Nanobody variants against Methylococcaceae cytochrome C

Target, cytochrome C from Methylococcaceae: MFKKILLAGFFFALAGTVTPSHAEVDEDFMQTVEDTHKSLASNLATQTTENAVTDAKLLEGYFAEIEAFFVKKPDAQDGVDWSKKSRELVSQIITTLAANDFEGAQKAHAELGRTCKDCHRKYNDD

Starting nanobody, numbered sequentially along the chain: QVQLQESGGGVVGPGGSLRLACAFSGRPSDYKLVAWFRQTPGEERDFVAAIDGPRDITSYGDFVEGRFTITRDNAKNTVNLQMNFLKPEDTADYYCAARPSAFSSGNLFYWGQGTQVTVSS

Co-folded model of the target and the binder:
């Protein structure tokens, strides 16, 4: 009686190029997000474009991680929706920066802060 | 004061690969945020990739399209950019830059001198 699968494959030595991602959304991660959001505010105000683009690109990655966290969390659709709105606002910040529209970027940045505040009001102490 | 040294540039054919390295000297806190930029003559610097310090969160410019990977090697004090499936449009001077704090507007990037990447037919 045959009890096991004979593997004809030869790729078991594949460790894969795992993207190092801190999928954990904890206090230290959220502090990093908040600090980057504050850094972006300063770089938009002083129009230091390379720093602002870097901050916005970091936020893009951070909110992708936050969305992935809420997608896995039971009964957290509002967290998913807030995370998606945050990603849209970051995309808007990036687009307005590419157009040298710092005022538009600052408006989207401010709305992102309000979105973060709304989400924290529900999930900050959980 | 942090000092940056790029290496790994060169000439490759389309579809080829190169691995750039950015070596640091100085305190670890001086390179929490490391980024790669590229520049062609007469153009502004384009964002290529960034890696954010202790959490190694990465970000890429849209043109990268999954072809490049930024990694940190804390044992060697380097940040590396693996560049695959290179196109003629990737021909540029590549600069690494470090910002001592990702969260302070007063921190300017410390820039390396650059390494040339040429993708020729």
């Amino acid at each position: 009686m045959f009890k096991k699968i004979l593997l004809a494959g030869f790729f078991f030595a594949l460790a894969g190029t795992v993207t190092p991602s801190h999928a954990e959304v904890d206090e230290d991660f959220m502090q990093t997000v908040e600090d980057t959001h504050k850094s972006l505010a300063s770089n938009l105000a002083t129009q230091t474009t390379e720093n602002a683009v870097t901050d916005a690109k970091l936020l893009e990655g951070y909110f992708a991680e936050i969305e992935a966290f809420f997608v896995k969390k039971p009964d957290a659709q509002d967290g998913v929706d807030w995370s998606k709105k945050s990603r849209e606002l970051v995309s808007q910040i990036i687009t307005t920066l590419a157009a040298n529209d710092f005022e538009g970027a600052q408006k989207a940045h401010a709305e992102l802060g309000r979105t973060c505040k709304d989400c924290h009001r529900k999930y900050n102490d959980d | 004061q942090v000092q940056l040294q790029e290496s790994g540039g060169g000439v490759v054919g389309p579809g080829g690969s190169l691995r750039l390295a950015c070596a640091f000297s100085g305190r670890p806190s001086d390179y929490k945020l490391v980024a790669w930029f590229r520049q062609t003559p007469g153009e502004e610097r384009d964002f290529v990739a960034a890696i954010d310090g202790p959490r190694d969160i990465t970000s890429y410019g849209d043109f990268v399209e999954g072809r490049f990977t930024i990694t940190r090697d804390n044992a060697k004090n380097t940040v590396n950019l693996q560049m695959n499936f290179l196109k003629p449009e990737d021909t540029a001077d590549y600069y690494c830059a470090a910002r001592p704090s990702a969260f302070s507007s007063g921190n300017l990037f410390y820039w390396g001198q650059g390494t040339q990447v040429t993708v020729s037919s």

All structures were computed, and each effect on binding was a prediction drawn from the modelled interface, not a measurement.

1. Under the Ser59 to Asp variant, interaction with the target was predicted to be strongly disfavoured relative to the starting design. Ser59, in CDR2, had rested against target Lys57 and hydrogen-bonded to its backbone. With Asp, no reliable binding pose emerged. A carboxylate cannot donate a hydrogen bond and may have been repelled by nearby target Glu60. The starting design remained the running best.

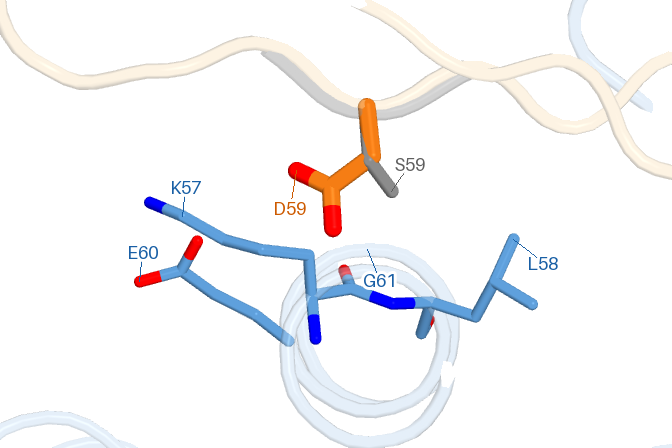
Ser59 to Asp on the earlier pose, with the old side chain gray, the new one orange, and target Lys57, Leu58, Glu60 and Gly61 blue. Throughout, dashed lines are the polar contacts of just the one model drawn; the discussion ignores those that don't recur across predictions.

2. Together, Asp52 to Phe, Ser59 to Tyr, Phe103 to Arg and Ser104 to Tyr probably left the nanobody binding far less tightly, according to the prediction. In CDR2, Asp52 had hydrogen-bonded to target Tyr62, and Ser59 to target Lys57. In CDR3, Phe103 had only grazed target Asp35, and Ser104 had no lasting contact. The variant could not be placed with confidence and was dropped. Two new aromatic rings may have crowded CDR2, although no replacement was tested alone.

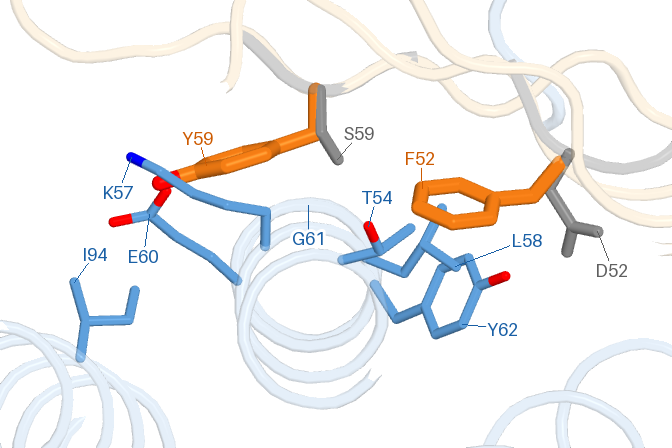
Ser59 to Tyr and Asp52 to Phe on the earlier pose, near target Lys57, Leu58 and Tyr62.

3. It seemed that Arg55 to Trp with Ser59 to Tyr left predicted affinity much lower. Arg55, in CDR2, had formed a salt bridge with target Asp26 and lain against Phe29. The variant had no dependable pose and was set aside. It shared Tyr59 with the previous variant, suggesting, without proving, that a large ring fitted poorly where serine had met target Lys57.

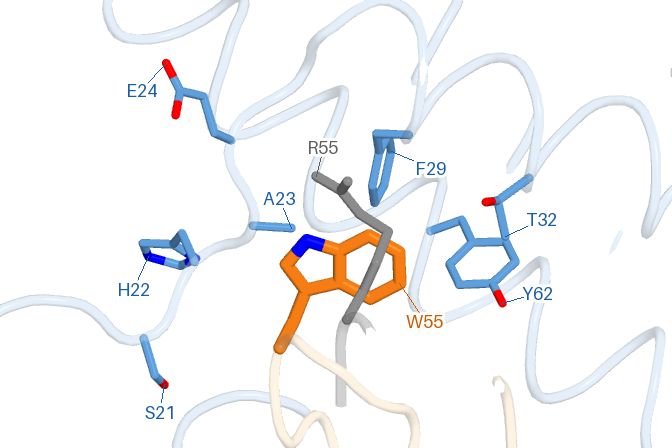
Arg55 to Trp, with target His22, Phe29, Thr32 and Tyr62.

4. When Phe103 to His was modelled, the complex was essentially unaffected. Both rings merely brushed target Asp35, so making this CDR3 side chain more polar apparently mattered little. The running best kept Phe103.

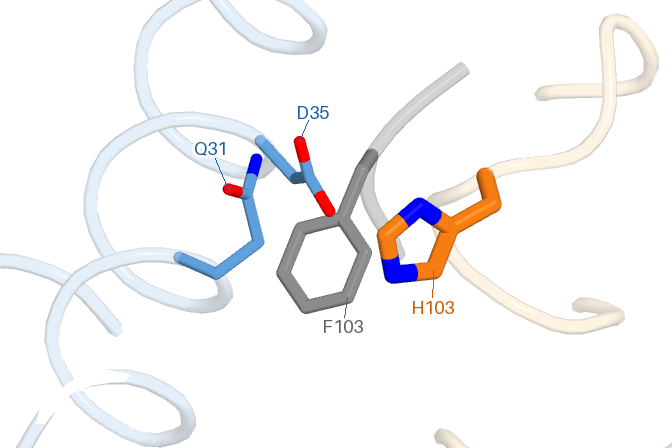
Phe103 to His, with the old binder laid onto the new pose beside target Gln31 and Asp35.

5. The Arg55 to Gly variant was computed to be a far worse binder than the running best. It removed the side chain that had reached target Asp26 and Phe29, and no convincing pose remained. The lost contacts were not necessarily the cause, since glycine also frees the backbone and may have loosened CDR2. It was not kept.

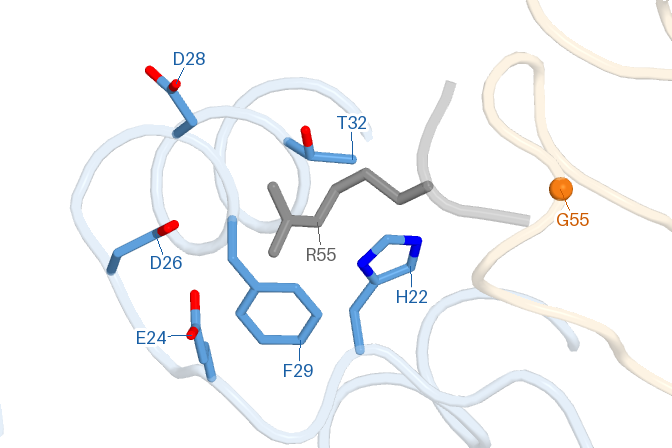
Arg55 to Gly on the earlier pose, with target Asp26, Asp28, Phe29 and Thr32.

6. The Arg55 to Ala variant, built from the running best, was predicted to bind neither more strongly nor more weakly. The pose shifted, and Ala55 had no persistent contact in place of those with target Asp26 and Phe29. The salt bridge thus looked dispensable, which pointed to backbone flexibility as glycine's problem. Arg55 stayed in the running best.

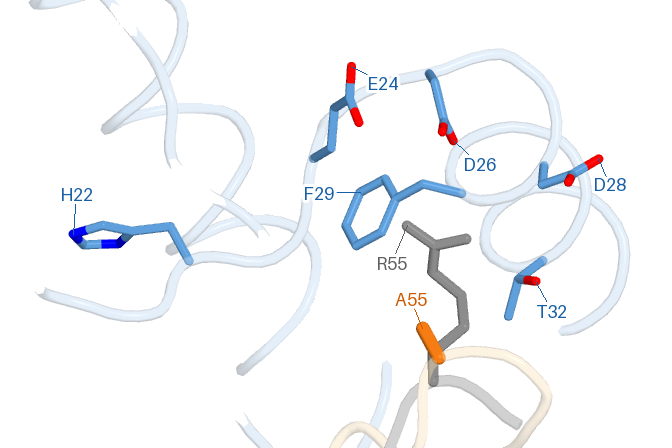
Arg55 to Ala, with target Asp26, Asp28, Phe29 and Thr32.

7. Under the Asp52 to Lys variant, the modelled interaction was disfavoured. A short acid that hydrogen-bonded to target Tyr62 became a long, positive side chain, and the pose became uncertain. Lysine may have been hard to accommodate near target Leu58 and Tyr62. Asp52 was retained.

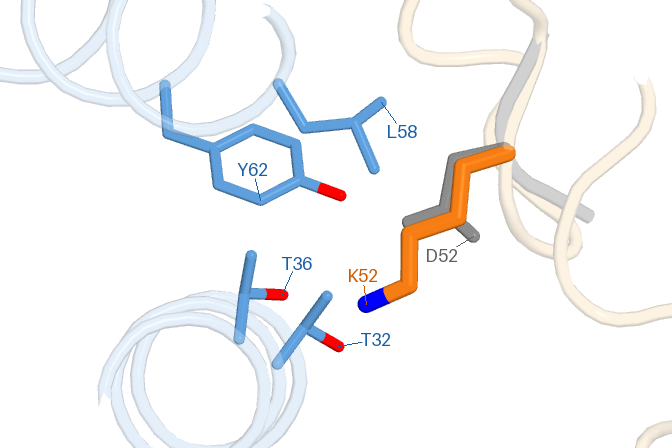
Asp52 to Lys on the earlier pose, with target Thr32, Thr36, Leu58 and Tyr62.

8. Combining Asp52 to Val, Phe103 to Met, Ser104 to Ile and Phe109 to Tyr probably left predicted binding about as tight. In a shifted pose, Val52 lay against target Phe29 and Thr32 instead of bonding to Tyr62, while Met103 and Ile104 found no regular partner. In CDR3, Phe109 had covered target Asn51 and Thr54; Tyr109 met Thr54 and Leu58 and hydrogen-bonded to Asp55. Framework Phe37 gained target Leu58, while Asp46 and the Arg45 backbone engaged target Lys57. However, binder Arg55 lost target Phe29, and binder Asp62 lost its salt bridge to Lys57. Gains and losses apparently cancelled, and the variant was not adopted.

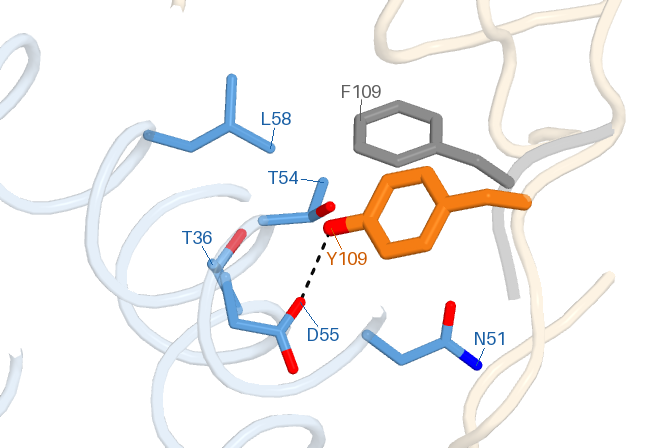
Phe109 to Tyr, with the old binder laid onto the new pose near target Asn51, Thr54, Asp55 and Leu58.

9. It seemed that Asp52 to Tyr, Arg55 to Gln, Ser59 to Thr and Ser105 to Ala left computed affinity lower. The three CDR2 positions had made polar contacts with target Tyr62, Asp26 and Lys57, whereas Ser105 in CDR3 had scarcely reached target Ser42. Without a trustworthy new pose, the contacts could not show which replacement mattered. None was kept.

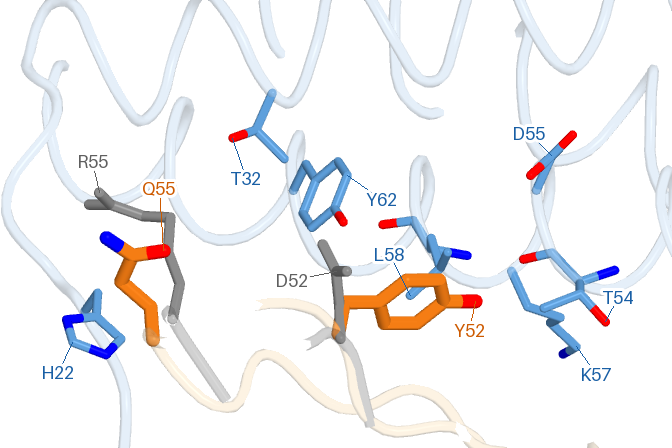
Arg55 to Gln and Asp52 to Tyr on the earlier pose, with target His22, Thr32, Leu58 and Tyr62.

10. When Leu33 to Tyr, Ala50 to Gln, Arg99 to Thr and Ser105 to Asn were modelled, the complex was destabilized. Leu33 in CDR1 had sat against target Thr54 and Leu58, and Arg99 in CDR3 had bonded to target Asn51 and Asp55. Ala50 in CDR2 and Ser105 had lightly touched target Thr54 and Ser42, respectively. Larger side chains at 33 and 50 may have crowded the target helix, but the pose was too uncertain to tell. The starting design remained the running best.

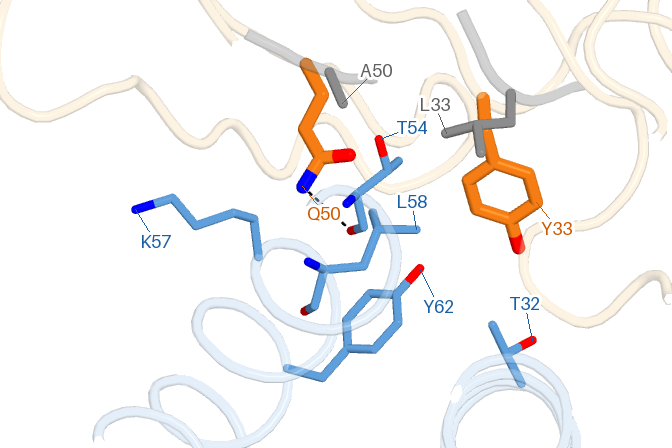
Leu33 to Tyr and Ala50 to Gln, with target Thr54, Lys57 and Leu58.

11. The variant with Arg99 to Asp and Phe109 to Leu was a better predicted binder than the running best. Arg99's hydrogen bond to target Asn51 and salt bridge with Asp55 disappeared, as did Phe109's packing against Asn51 and Thr54. Neither new side chain held a contact. Instead the pose moved, and the backbones of binder Gly106 and Leu108 hydrogen-bonded to target Asn51. The benefit may have come from this reseating of CDR3. Both replacements were carried forward.

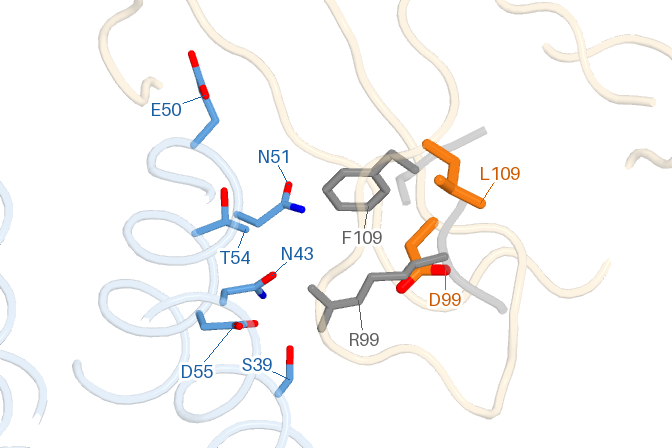
Arg99 to Asp and Phe109 to Leu, with target Glu50, Asn51, Thr54 and Asp55.

12. The Leu33 to Val variant, built from the new running best, was predicted to be much the stronger binder. Leucine had touched target Thr54 and Leu58, while valine touched only Leu58. Binder Arg55 gained a hydrogen bond to the backbone of target Asp28, and Gly106 lost its bond to target Asn51. A shorter hydrophobic side chain may have let the loops settle better against the helix, though the contacts hardly explained so large a gain. Val33 was carried forward.

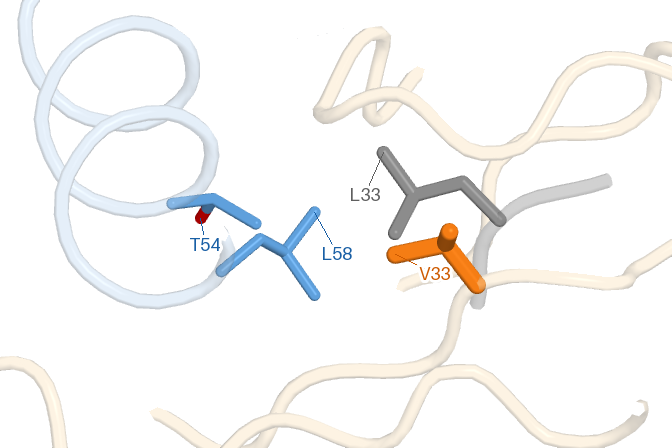
Leu33 to Val, with target Thr54 and Leu58.

13. Under the variant combining Arg55 to Val, Asp56 to Asn, Ser59 to Val and Asp99 to Arg, the predicted interaction was favoured. Val55 kept target Phe29 but gave up arginine's hydrogen bonds to Asp28 and Thr32. Val59 lost serine's bonds to target Lys57 and Glu60 and nestled against Lys57 and Leu58. Asn56 in CDR2 skimmed target His22, where Asp56 had held no contact. Arg99 restored the salt bridge with target Asp55. Elsewhere, binder Leu109 gained target Glu50 and Asn51, Leu108 lost Asn51 and Thr54, and Asp52 stopped packing against Tyr62. Compact nonpolar contacts and the recovered charge pair plausibly helped, but their shares could not be separated. All four replacements were kept.

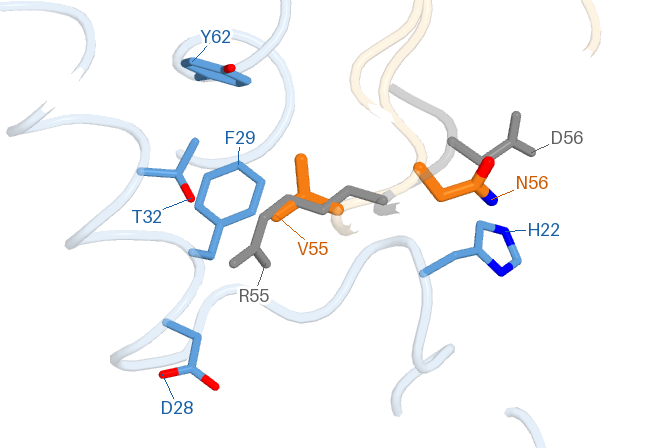
Arg55 to Val and Asp56 to Asn, with target His22, Asp28, Phe29 and Thr32.

14. Ile57 to Val with Ala102 to Gly probably left modelled binding about as tight. Ile57 in CDR2 had spanned target Phe29, Gly61, Tyr62 and Glu65. The shorter valine reached only Gly61 and Tyr62, perhaps offset by binder Asp52 packing against Tyr62 again. Position 102 in CDR3 had no stable contact either way. Neither replacement was adopted.

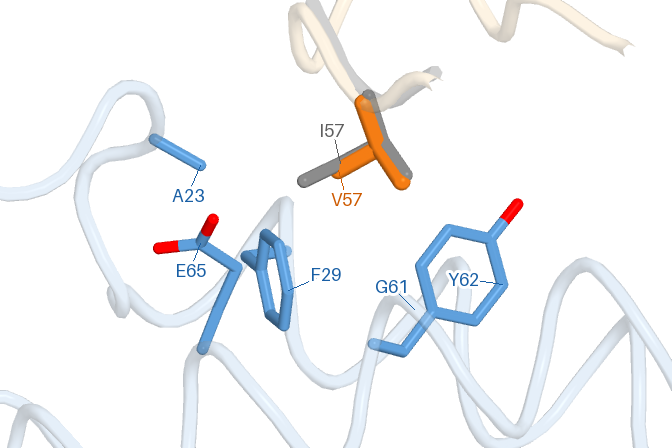
Ile57 to Val, with target Phe29, Gly61, Tyr62 and Glu65.

15. It seemed that Ser105 to Ala left predicted affinity about where it was. Neither residue engaged the target consistently, so the hydroxyl presumably contributed little. The running best was unchanged.

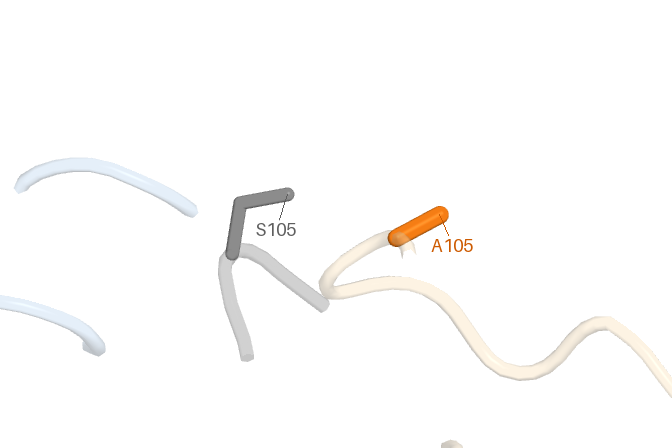
Ser105 to Ala, with the old binder laid onto the new pose and no target residue close enough to draw.

The best design overall was variant 13, with a confidently modelled interface and far better predicted binding than the start. Its net replacements were Leu33 to Val, Arg55 to Val, Asp56 to Asn, Ser59 to Val and Phe109 to Leu.

Final sequence: QVQLQESGGGVVGPGGSLRLACAFSGRPSDYKVVAWFRQTPGEERDFVAAIDGPVNITVYGDFVEGRFTITRDNAKNTVNLQMNFLKPEDTADYYCAARPSAFSSGNLLYWGQGTQVTVSS

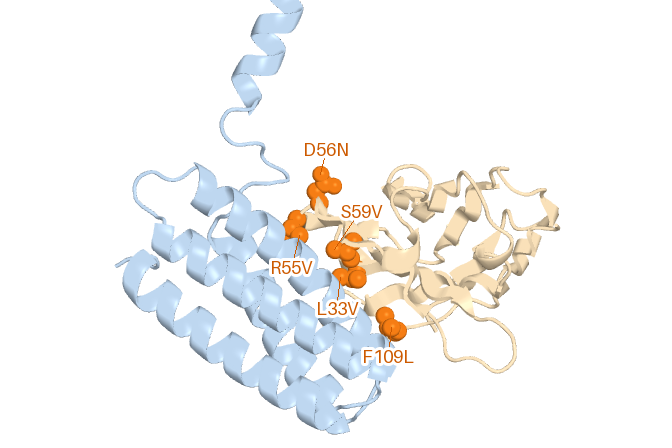
The final complex, with the target pale blue, the binder pale orange and side chains that differ from the start as orange spheres.

The predictions favoured compact aliphatic side chains against this target's helices: Val33 on target Leu58, Val55 on Phe29, Val59 on Lys57 and Leu58, Ile or Val at 57 on Gly61 and Tyr62, and Leu109 on Glu50 and Asn51. Only the gain from Val33 was isolated. Polar contacts complemented this packing, with binder Asp52 bonding to target Tyr62, the Asn107 backbone to Asn51, and Arg99 to Asp55, although an improved variant had lacked that salt bridge. The framework, never varied, also carried the interface: Phe37, Arg45 and Trp111 lay against target Glu50, Phe47 covered Val53 and Lys57, and Asp62 and the Tyr60 backbone bonded to Lys57. The predictions disfavoured Asp at binder position 59, Lys at 52 and Gly at 55. They also argued against large aromatics at 33, 52, 55 and 59, though these were tried only alongside other replacements.